# Nanobody substitutions against an archaeal aspartic protease

The surface this nanobody covers is mostly loop, with a little strand and helix, and it mixes aromatic and aliphatic side chains with acidic ones. It belongs to a clan AA aspartic protease from the TACK group of archaea.

Target sequence, possibly a single domain: MGIRVRVRIVVGERSLETSALLNSGFESDEPDVCIPVALARRLGLWPPQEVRGEDAFTAGGEVTLYVLSAQARIQLLAGGEVKSEAACVLVVNPYVDEVLLSDYVMDELGVVALSFRRGLWRHASDPPSTVRESEKPEYW

Starting nanobody: QLQLVESGGGLVQAGGSLRLSCTASGSIYNMGWFRQGPGKEREFVAVIKLSSGSTYYVDSVKGRFTISRDNAKNTLYLQMNSLKSEDTAVYYCAAIQDDNPMKFYWGKGTRVTVSS

A model of the two together, with the target as the first chain:
């Protein structure tokens, strides 16, 4: 169960739109956006140009996925327009098939979850009575 | 609590084959395999997306390894063919749940040794 919102991911001159999943379990102290390999490839970010020490999958502690160094931004789209925008860190996880937003990015974009079970949300700048519905999933 | 139990490791000569199994007890989003060779860090091997059935492999095993799932048995397989000495490793079953894509759940591992 979760809430999906429409986003545009922007890296340099490249961008793409997709639905992105947020739920109560993706907690982070960083503005992480987890993306599939196919999406990273579409943005020209896969395979990464150089192997860095911090880009390893770890064996026993906290999982360290492939963290991209490219400067990225994520835009929340509502009604076909950019509602808000934030800087983000793209993390490639071969195990995912859709974009997932950390709670950090959810907060930075101003997404207010009203009901994860029902897929209801609003934007912090919306009139108080506004209720928005979850987007359909978009798989990569 | 999600538990992953691997089996099927062993000794095999180069050019041989092995089939690894992993049984999951619990809810999973996607699952697959990592491995850790002697003196090396744990590395990604393969994943199968349970919603679509699509697969992805690290380049060093493409064409030699096949990941698959038996839904009736809740069991994941890794068919390893044309094994090379560099495939020697502890193979770990790995899964994520849909609550945190940064959190992997691991089995205890099964050892594969490829003799030359």
């Amino acid at each position: 169960m979760g809430i999906r919102v429409r986003v545009r991911i922007v890296v340099g001159e490249r961008s793409l739109e997709t639905s992105a999943l947020l739920n109560s379990g993706f907690e982070s102290d960083e503005p992480d956006v987890c993306i599939p390999v196919a999406l990273a490839r579409r943005l020209g970010l896969w395979p990464p140009q150089e192997v860095r020490g911090e880009d390893a999958f770890t064996a026993g502690g906290e999982v360290t996925l492939y963290v991209l160094s490219a400067q990225a931004r994520i835009q929340l789209l509502a009604g076909g327009e950019v509602k808000s925008e934030a800087a983000c860190v793209l993390v490639v996880n071969p195990y995912v098939d859709e974009v997932l937003l950390s709670d950090y990015v959810m907060d930075e974009l101003g997404v207010v979850a009203l009901s994860f079970r029902r897929g209801l949300w609003r934007h912090a700048s919306d009139p108080p009575s506004t209720v928005r519905e979850s987007e359909k999933p978009e798989y990569w | 609590q999600l538990q992953l139990v691997e089996s099927g490791g062993g000794l095999v000569q180069a050019g041989g084959s092995l089939r690894l199994s992993c049984t999951a007890s619990g809810s999973i989003y996607n699952m697959g395999w990592f491995r850790q060779g002697p003196g090396k860090e744990r590395e990604f091997v393969a994943v199968i997306k349970l919603s679509s059935g699509s697969t992805y492999y690290v380049d060093s095993v493409k064409g030699r390894f096949t990941i698959s799932r038996d839904n009736a048995k809740n069991t994941l397989y890794l068919q390893m063919n044309s094994l090379k000495s560099e495939d020697t490793a502890v193979y770990y079953c790995a899964a994520i749940q849909d609550d945190n894509p940064m959190k992997f759940y691991w089995g205890k591992g099964t050892r594969v040794t490829v003799s030359s």

Numbering is sequential along each chain and follows no antibody scheme. However plausible they look, the structures and binding effects are computed, not measured. Each mutant is built on and compared with the reference, the best design so far.

## S51→G

Binder S51, in CDR2, hydrogen-bonds to target D97. At first pass, S51→G is predicted to be binding-neutral, and the reference stays. Glycine makes no lasting contact, so the serine's bond is probably worth little.

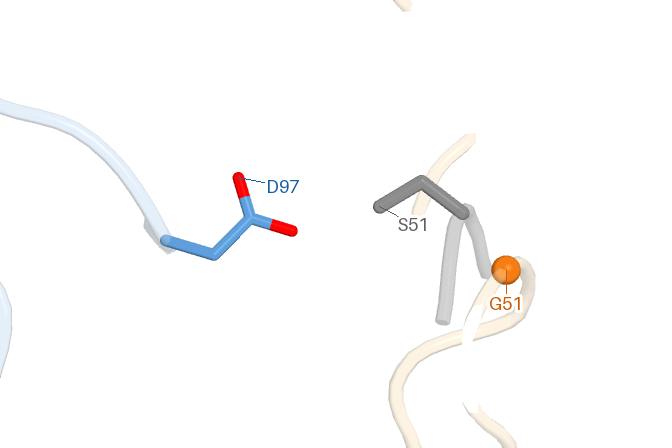
S51→G beside target D97, with the old side chain gray, the new residue orange and the target blue. Dashes in these pictures mark polar contacts in a single prediction; the text counts only contacts that most of the models share.

## G32→D

Binder G32, just past CDR1, grazes target Y95. Against the reference, G32→D loses heavily on predicted binding. The mutant cannot be placed reliably, but burying a charge beside that ring would plausibly be costly.

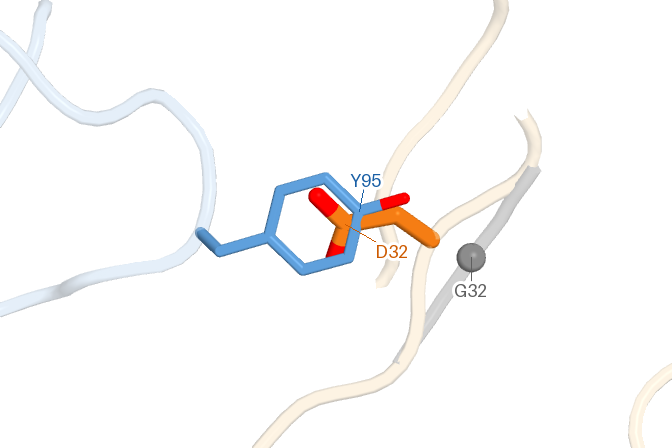
G32→D, laid onto the reference pose, near target Y95.

## S51→R

Arginine now replaces the serine that bonds to target D97. Against the target, S51→R makes for a better predicted binder and becomes the reference. The pose shifts, and R51 lies against target Y139 and hydrogen-bonds to it. Longer reach may explain the gain, along with new bonds elsewhere, including binder N30 to target D97.

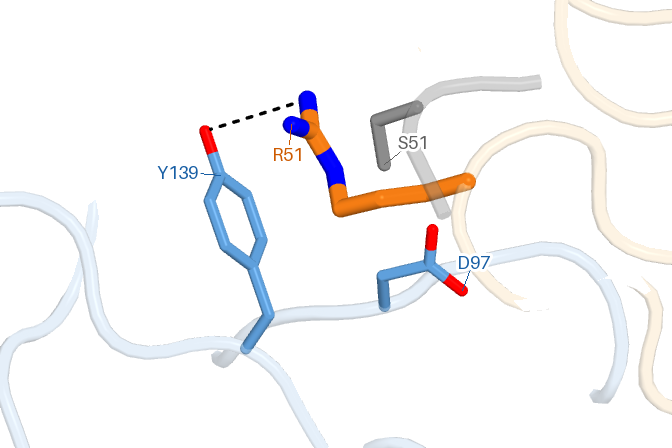
S51→R with target D97 and Y139.

## I96→F

Binder I96, in CDR3, rests against target Y95. In the model, I96→F seems to hurt binding badly. No dependable pose emerges; perhaps a rigid ring cannot fit the space isoleucine fills.

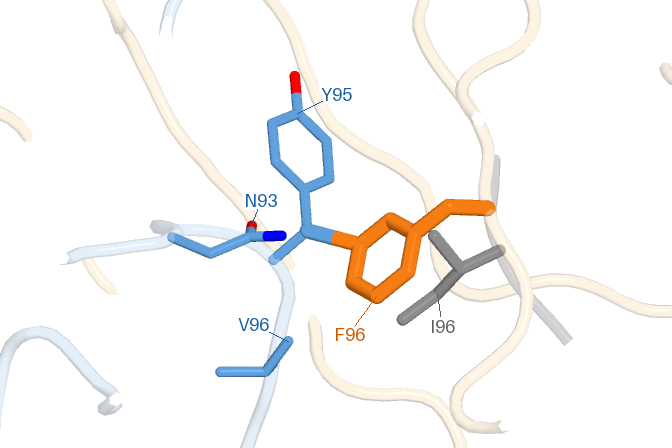
I96→F with target N93, Y95 and V96.

## F104→L

Further along CDR3, F104 touches target V63, N93 and Y95. Against the reference, F104→L is expected to lose on binding. Leucine keeps V63 and Y95 but gives up N93, suggesting that the broad ring covers this patch better.

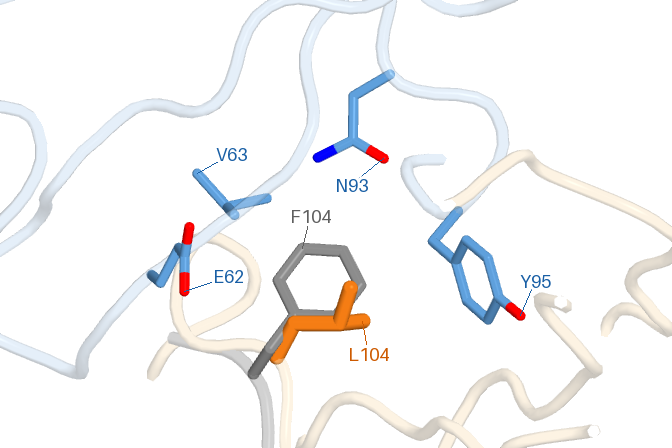
F104→L with target E62, V63, N93 and Y95.

## N30→F

Binder N30, in CDR1, hydrogen-bonds to target D97 and the backbone of target Y95. N30→F makes for a far worse binder in the prediction. Its placement is uncertain, but a phenyl side chain can form neither bond.

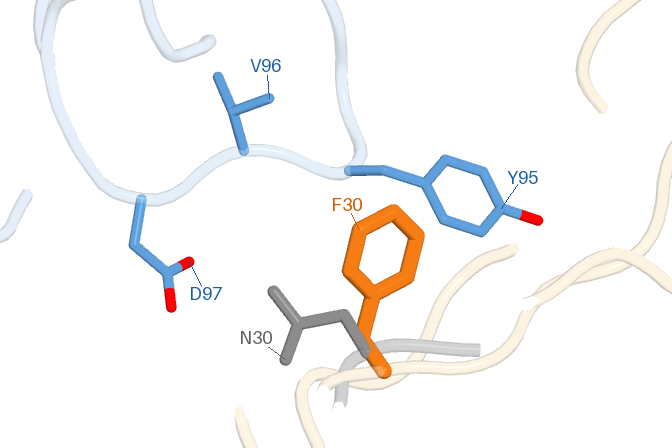
N30→F, laid onto the reference pose, with target Y95, V96 and D97.

## Y29→D

Neighbouring binder Y29 leans on target D97 and hydrogen-bonds to it. The calculation suggests that Y29→D hurts binding. Aspartate finds no stable partner and may be repelled by D97. A new salt bridge from binder R51 to D97 apparently does not compensate.

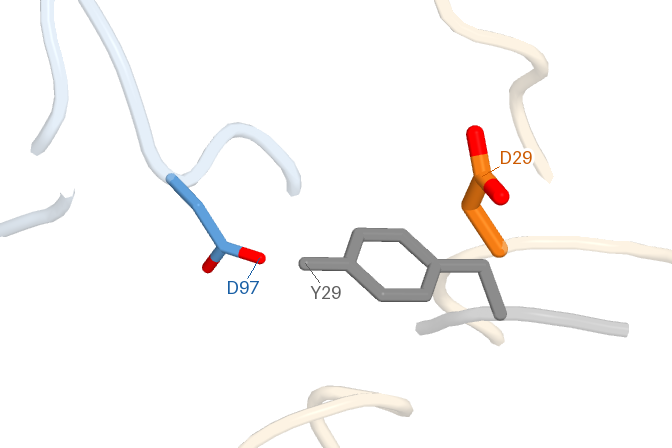
Y29→D beside target D97.

## M102→I

Binder M102, in CDR3, spans target F26, C34 and L100. Against the reference, M102→I likely loses on computed binding. Isoleucine retains only L100, so this hydrophobic patch seems to suit methionine's length and flexibility.

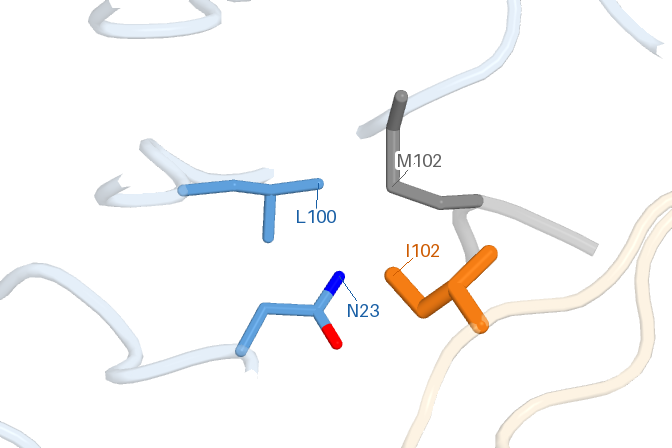
M102→I with target N23 and L100, the old binder laid onto the new pose.

## G32→S

In the current reference, binder G32 hydrogen-bonds through its backbone to target Y95. G32→S makes for a much worse predicted binder. There is no trustworthy pose to inspect, but even an uncharged polar group might disturb the backbone bonds around Y95.

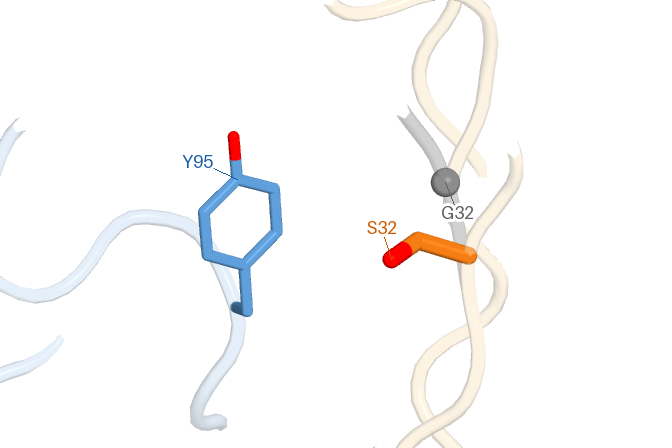
G32→S near target Y95.

## V47→L

Binder V47, at the foot of CDR2, sits against target P94 and Y95. As modelled, V47→L seems to hurt binding severely. The complex is left poorly defined. Both side chains are hydrophobic, so I suspect that leucine's size or branching spoils a close fit.

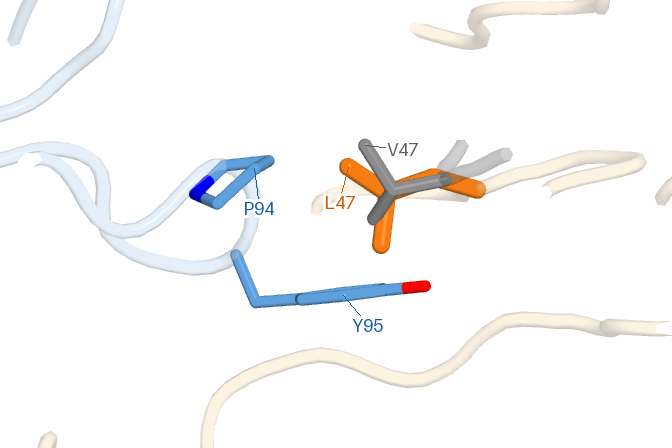
V47→L with target P94 and Y95.

## G32→S and Y56→F

Binder G32 has its backbone bond to target Y95, while binder Y56, just past CDR2, touches target V37 and P94 and hydrogen-bonds to target W46. Against the reference, the pair is predicted to lose by a wide margin. No reliable pose results. G32→S alone does the same, so we cannot judge Y56→F.

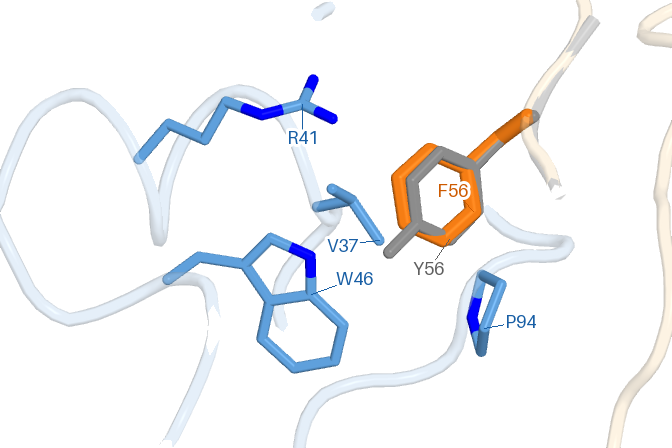
Y56→F, laid onto the reference pose, with target V37, R41, W46 and P94.

## P101→L

Binder P101, in CDR3, contacts target L100. P101→L makes for a better modelled binder and joins R51 in the reference. Leucine still meets L100, while binder R51 gains a salt bridge to target D97 and binder Y29 loses its bond there. Leucine may fit more snugly or relax the loop; the contacts do not settle it.

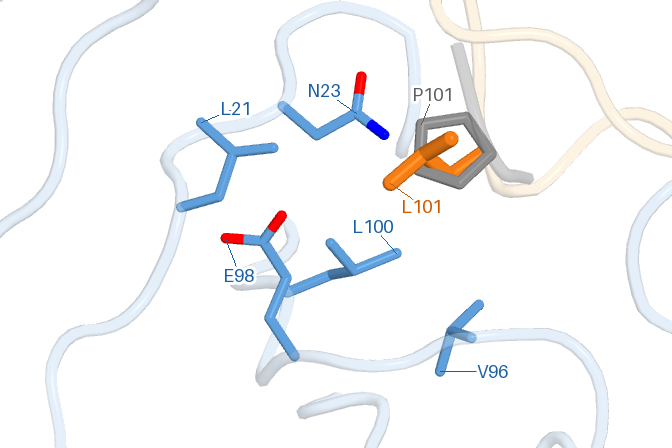
P101→L with target L21, N23, V96, E98 and L100.

## Y56→Q

Binder Y56 lies across target V37 and P94 and bonds to target W46. On a first computed look, Y56→Q seems to hurt binding. Glutamine keeps only V37, probably lacking the ring's breadth and its way of positioning a hydrogen-bonding group.

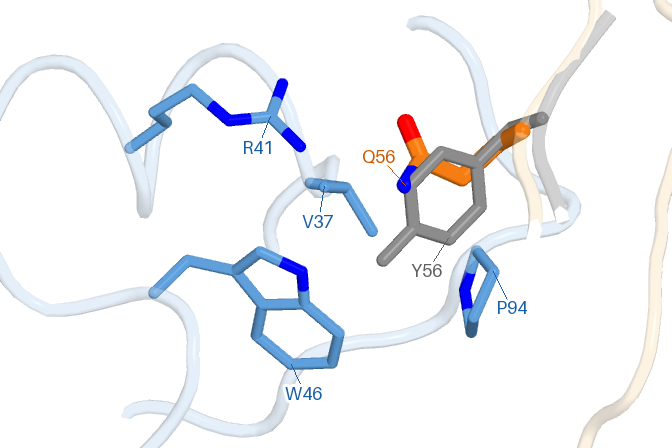
Y56→Q with target V37, R41, W46 and P94.

## K49→L and Q97→T

Binder K49, in CDR2, bonds to the target backbone at P94 and V96 and forms a salt bridge with D97. Binder Q97, in CDR3, has no persistent contact. Against the reference, the pair likely wins on predicted binding, and both are carried forward.

L49 settles against target Y95, while T97 stays unengaged. Covering the ring may pay better than lysine's bonds, which require stripping water from a charge, but neither substitution is tested alone.

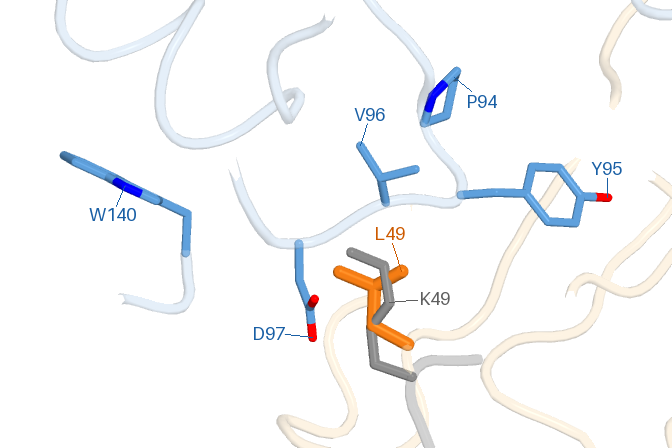
K49→L with target P94, Y95, V96, D97 and W140.

## R51→M and I96→Y

Binder R51 pairs with target D97 and rests on Y139; binder I96 touches target Y95. Together, these substitutions make for a far worse predicted binder. M51 keeps Y139 without the salt bridge, and Y96 bonds to target N93 while touching Y95 and V96. The pose shifts, and binder M102 leaves target F26 and C34. Bulk at 96 would fit the I96→F result, though the lost charge may also matter.

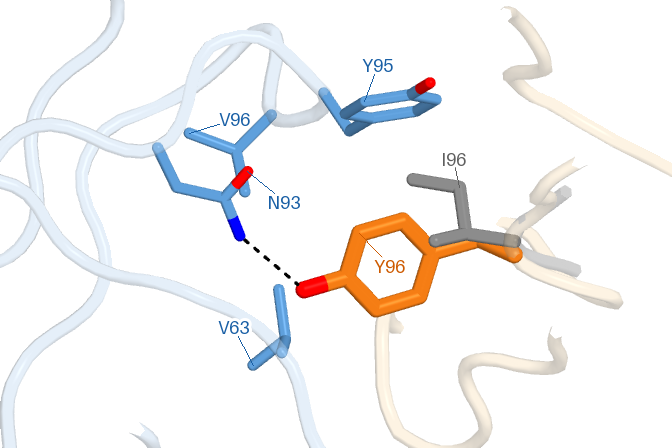
I96→Y with target V63, N93, Y95 and V96.

## Y29→L and F104→N

Binder Y29 again touches and bonds to target D97, and binder F104 covers target V63 and Y95. In the model, this pair seems to hurt binding greatly. L29 has no regular partner, and N104 makes only a backbone-to-backbone bond with target E62. Both lost rings probably contribute, since other substitutions at each position also fare worse.

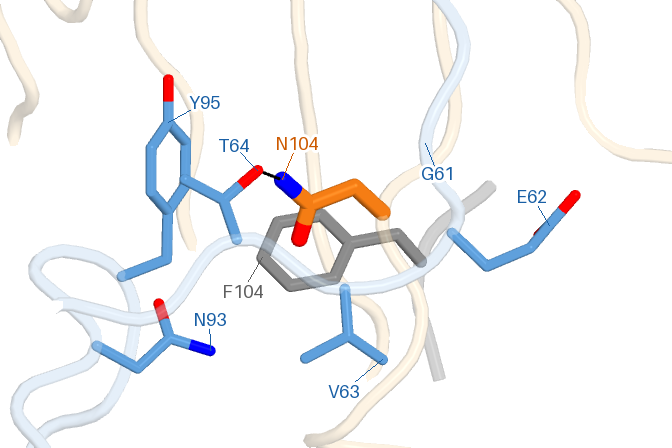
F104→N with target G61 through T64, N93 and Y95.

## G32→I

Binder G32 now only brushes target Y95. Against the reference, G32→I likely ties on predicted binding and is not kept. Isoleucine contacts Y95 in a shifted pose, while binder W33 loses its backbone bond to that residue. Polarity may therefore explain the aspartate and serine results better than size, although those mutants have different backgrounds.

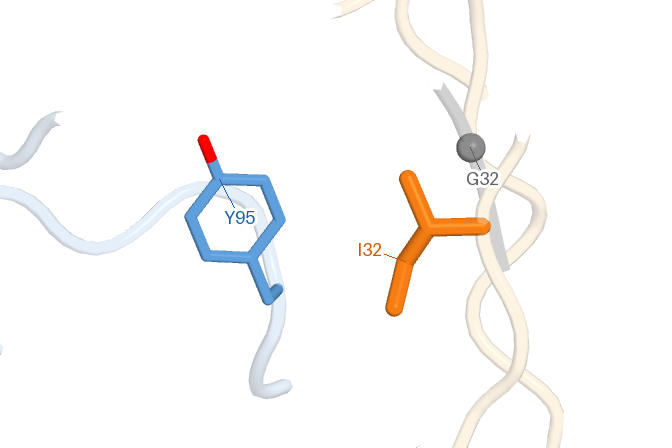
G32→I beside target Y95.

## The best design and what the target wants

The top-ranked variant carries K49→L, S51→R, Q97→T and P101→L. It is predicted to bind far better than the start, and its interface is modelled with confidence.

Final sequence: QLQLVESGGGLVQAGGSLRLSCTASGSIYNMGWFRQGPGKEREFVAVILLRSGSTYYVDSVKGRFTISRDNAKNTLYLQMNSLKSEDTAVYYCAAITDDNLMKFYWGKGTRVTVSS

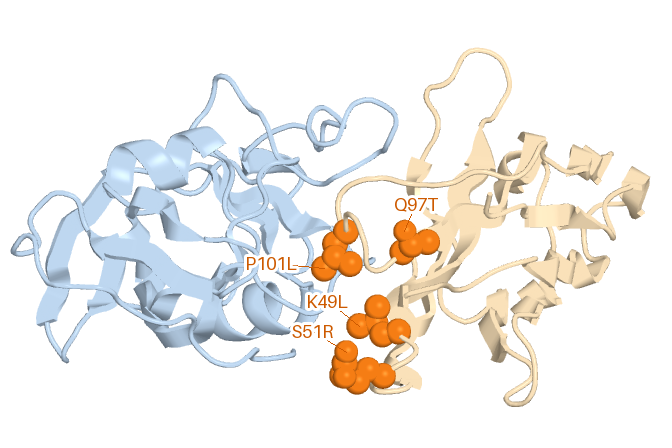
The final complex, target pale blue and binder pale orange, with side chains that differ from the start as orange spheres.

Above all, the predictions favor enclosing target Y95. Binder F34, F44, V47, L49, A94, I96 and F104 surround it, the backbones of W33 and A46 hydrogen-bond to it, and N30 holds its main chain. The fit looks tight, with valine preferred at 47, isoleucine at 96 and phenylalanine at 104. Position 32 accepts glycine or, in the final background, isoleucine.

Near target D97 and Y139, they favor polar binder residues: tyrosine at 29, asparagine at 30 and arginine at 51. The hydrophobic patch of target F26, C34 and L100 suits leucine at binder 101 and methionine at 102, while the helix bearing target V37 and R41 suits tyrosine at binder 56.

They argue against polar side chains at binder 32, an acid at 29, aromatic rings at 30 or 96, extra bulk at 47, and smaller or shorter replacements at 56, 102 and 104.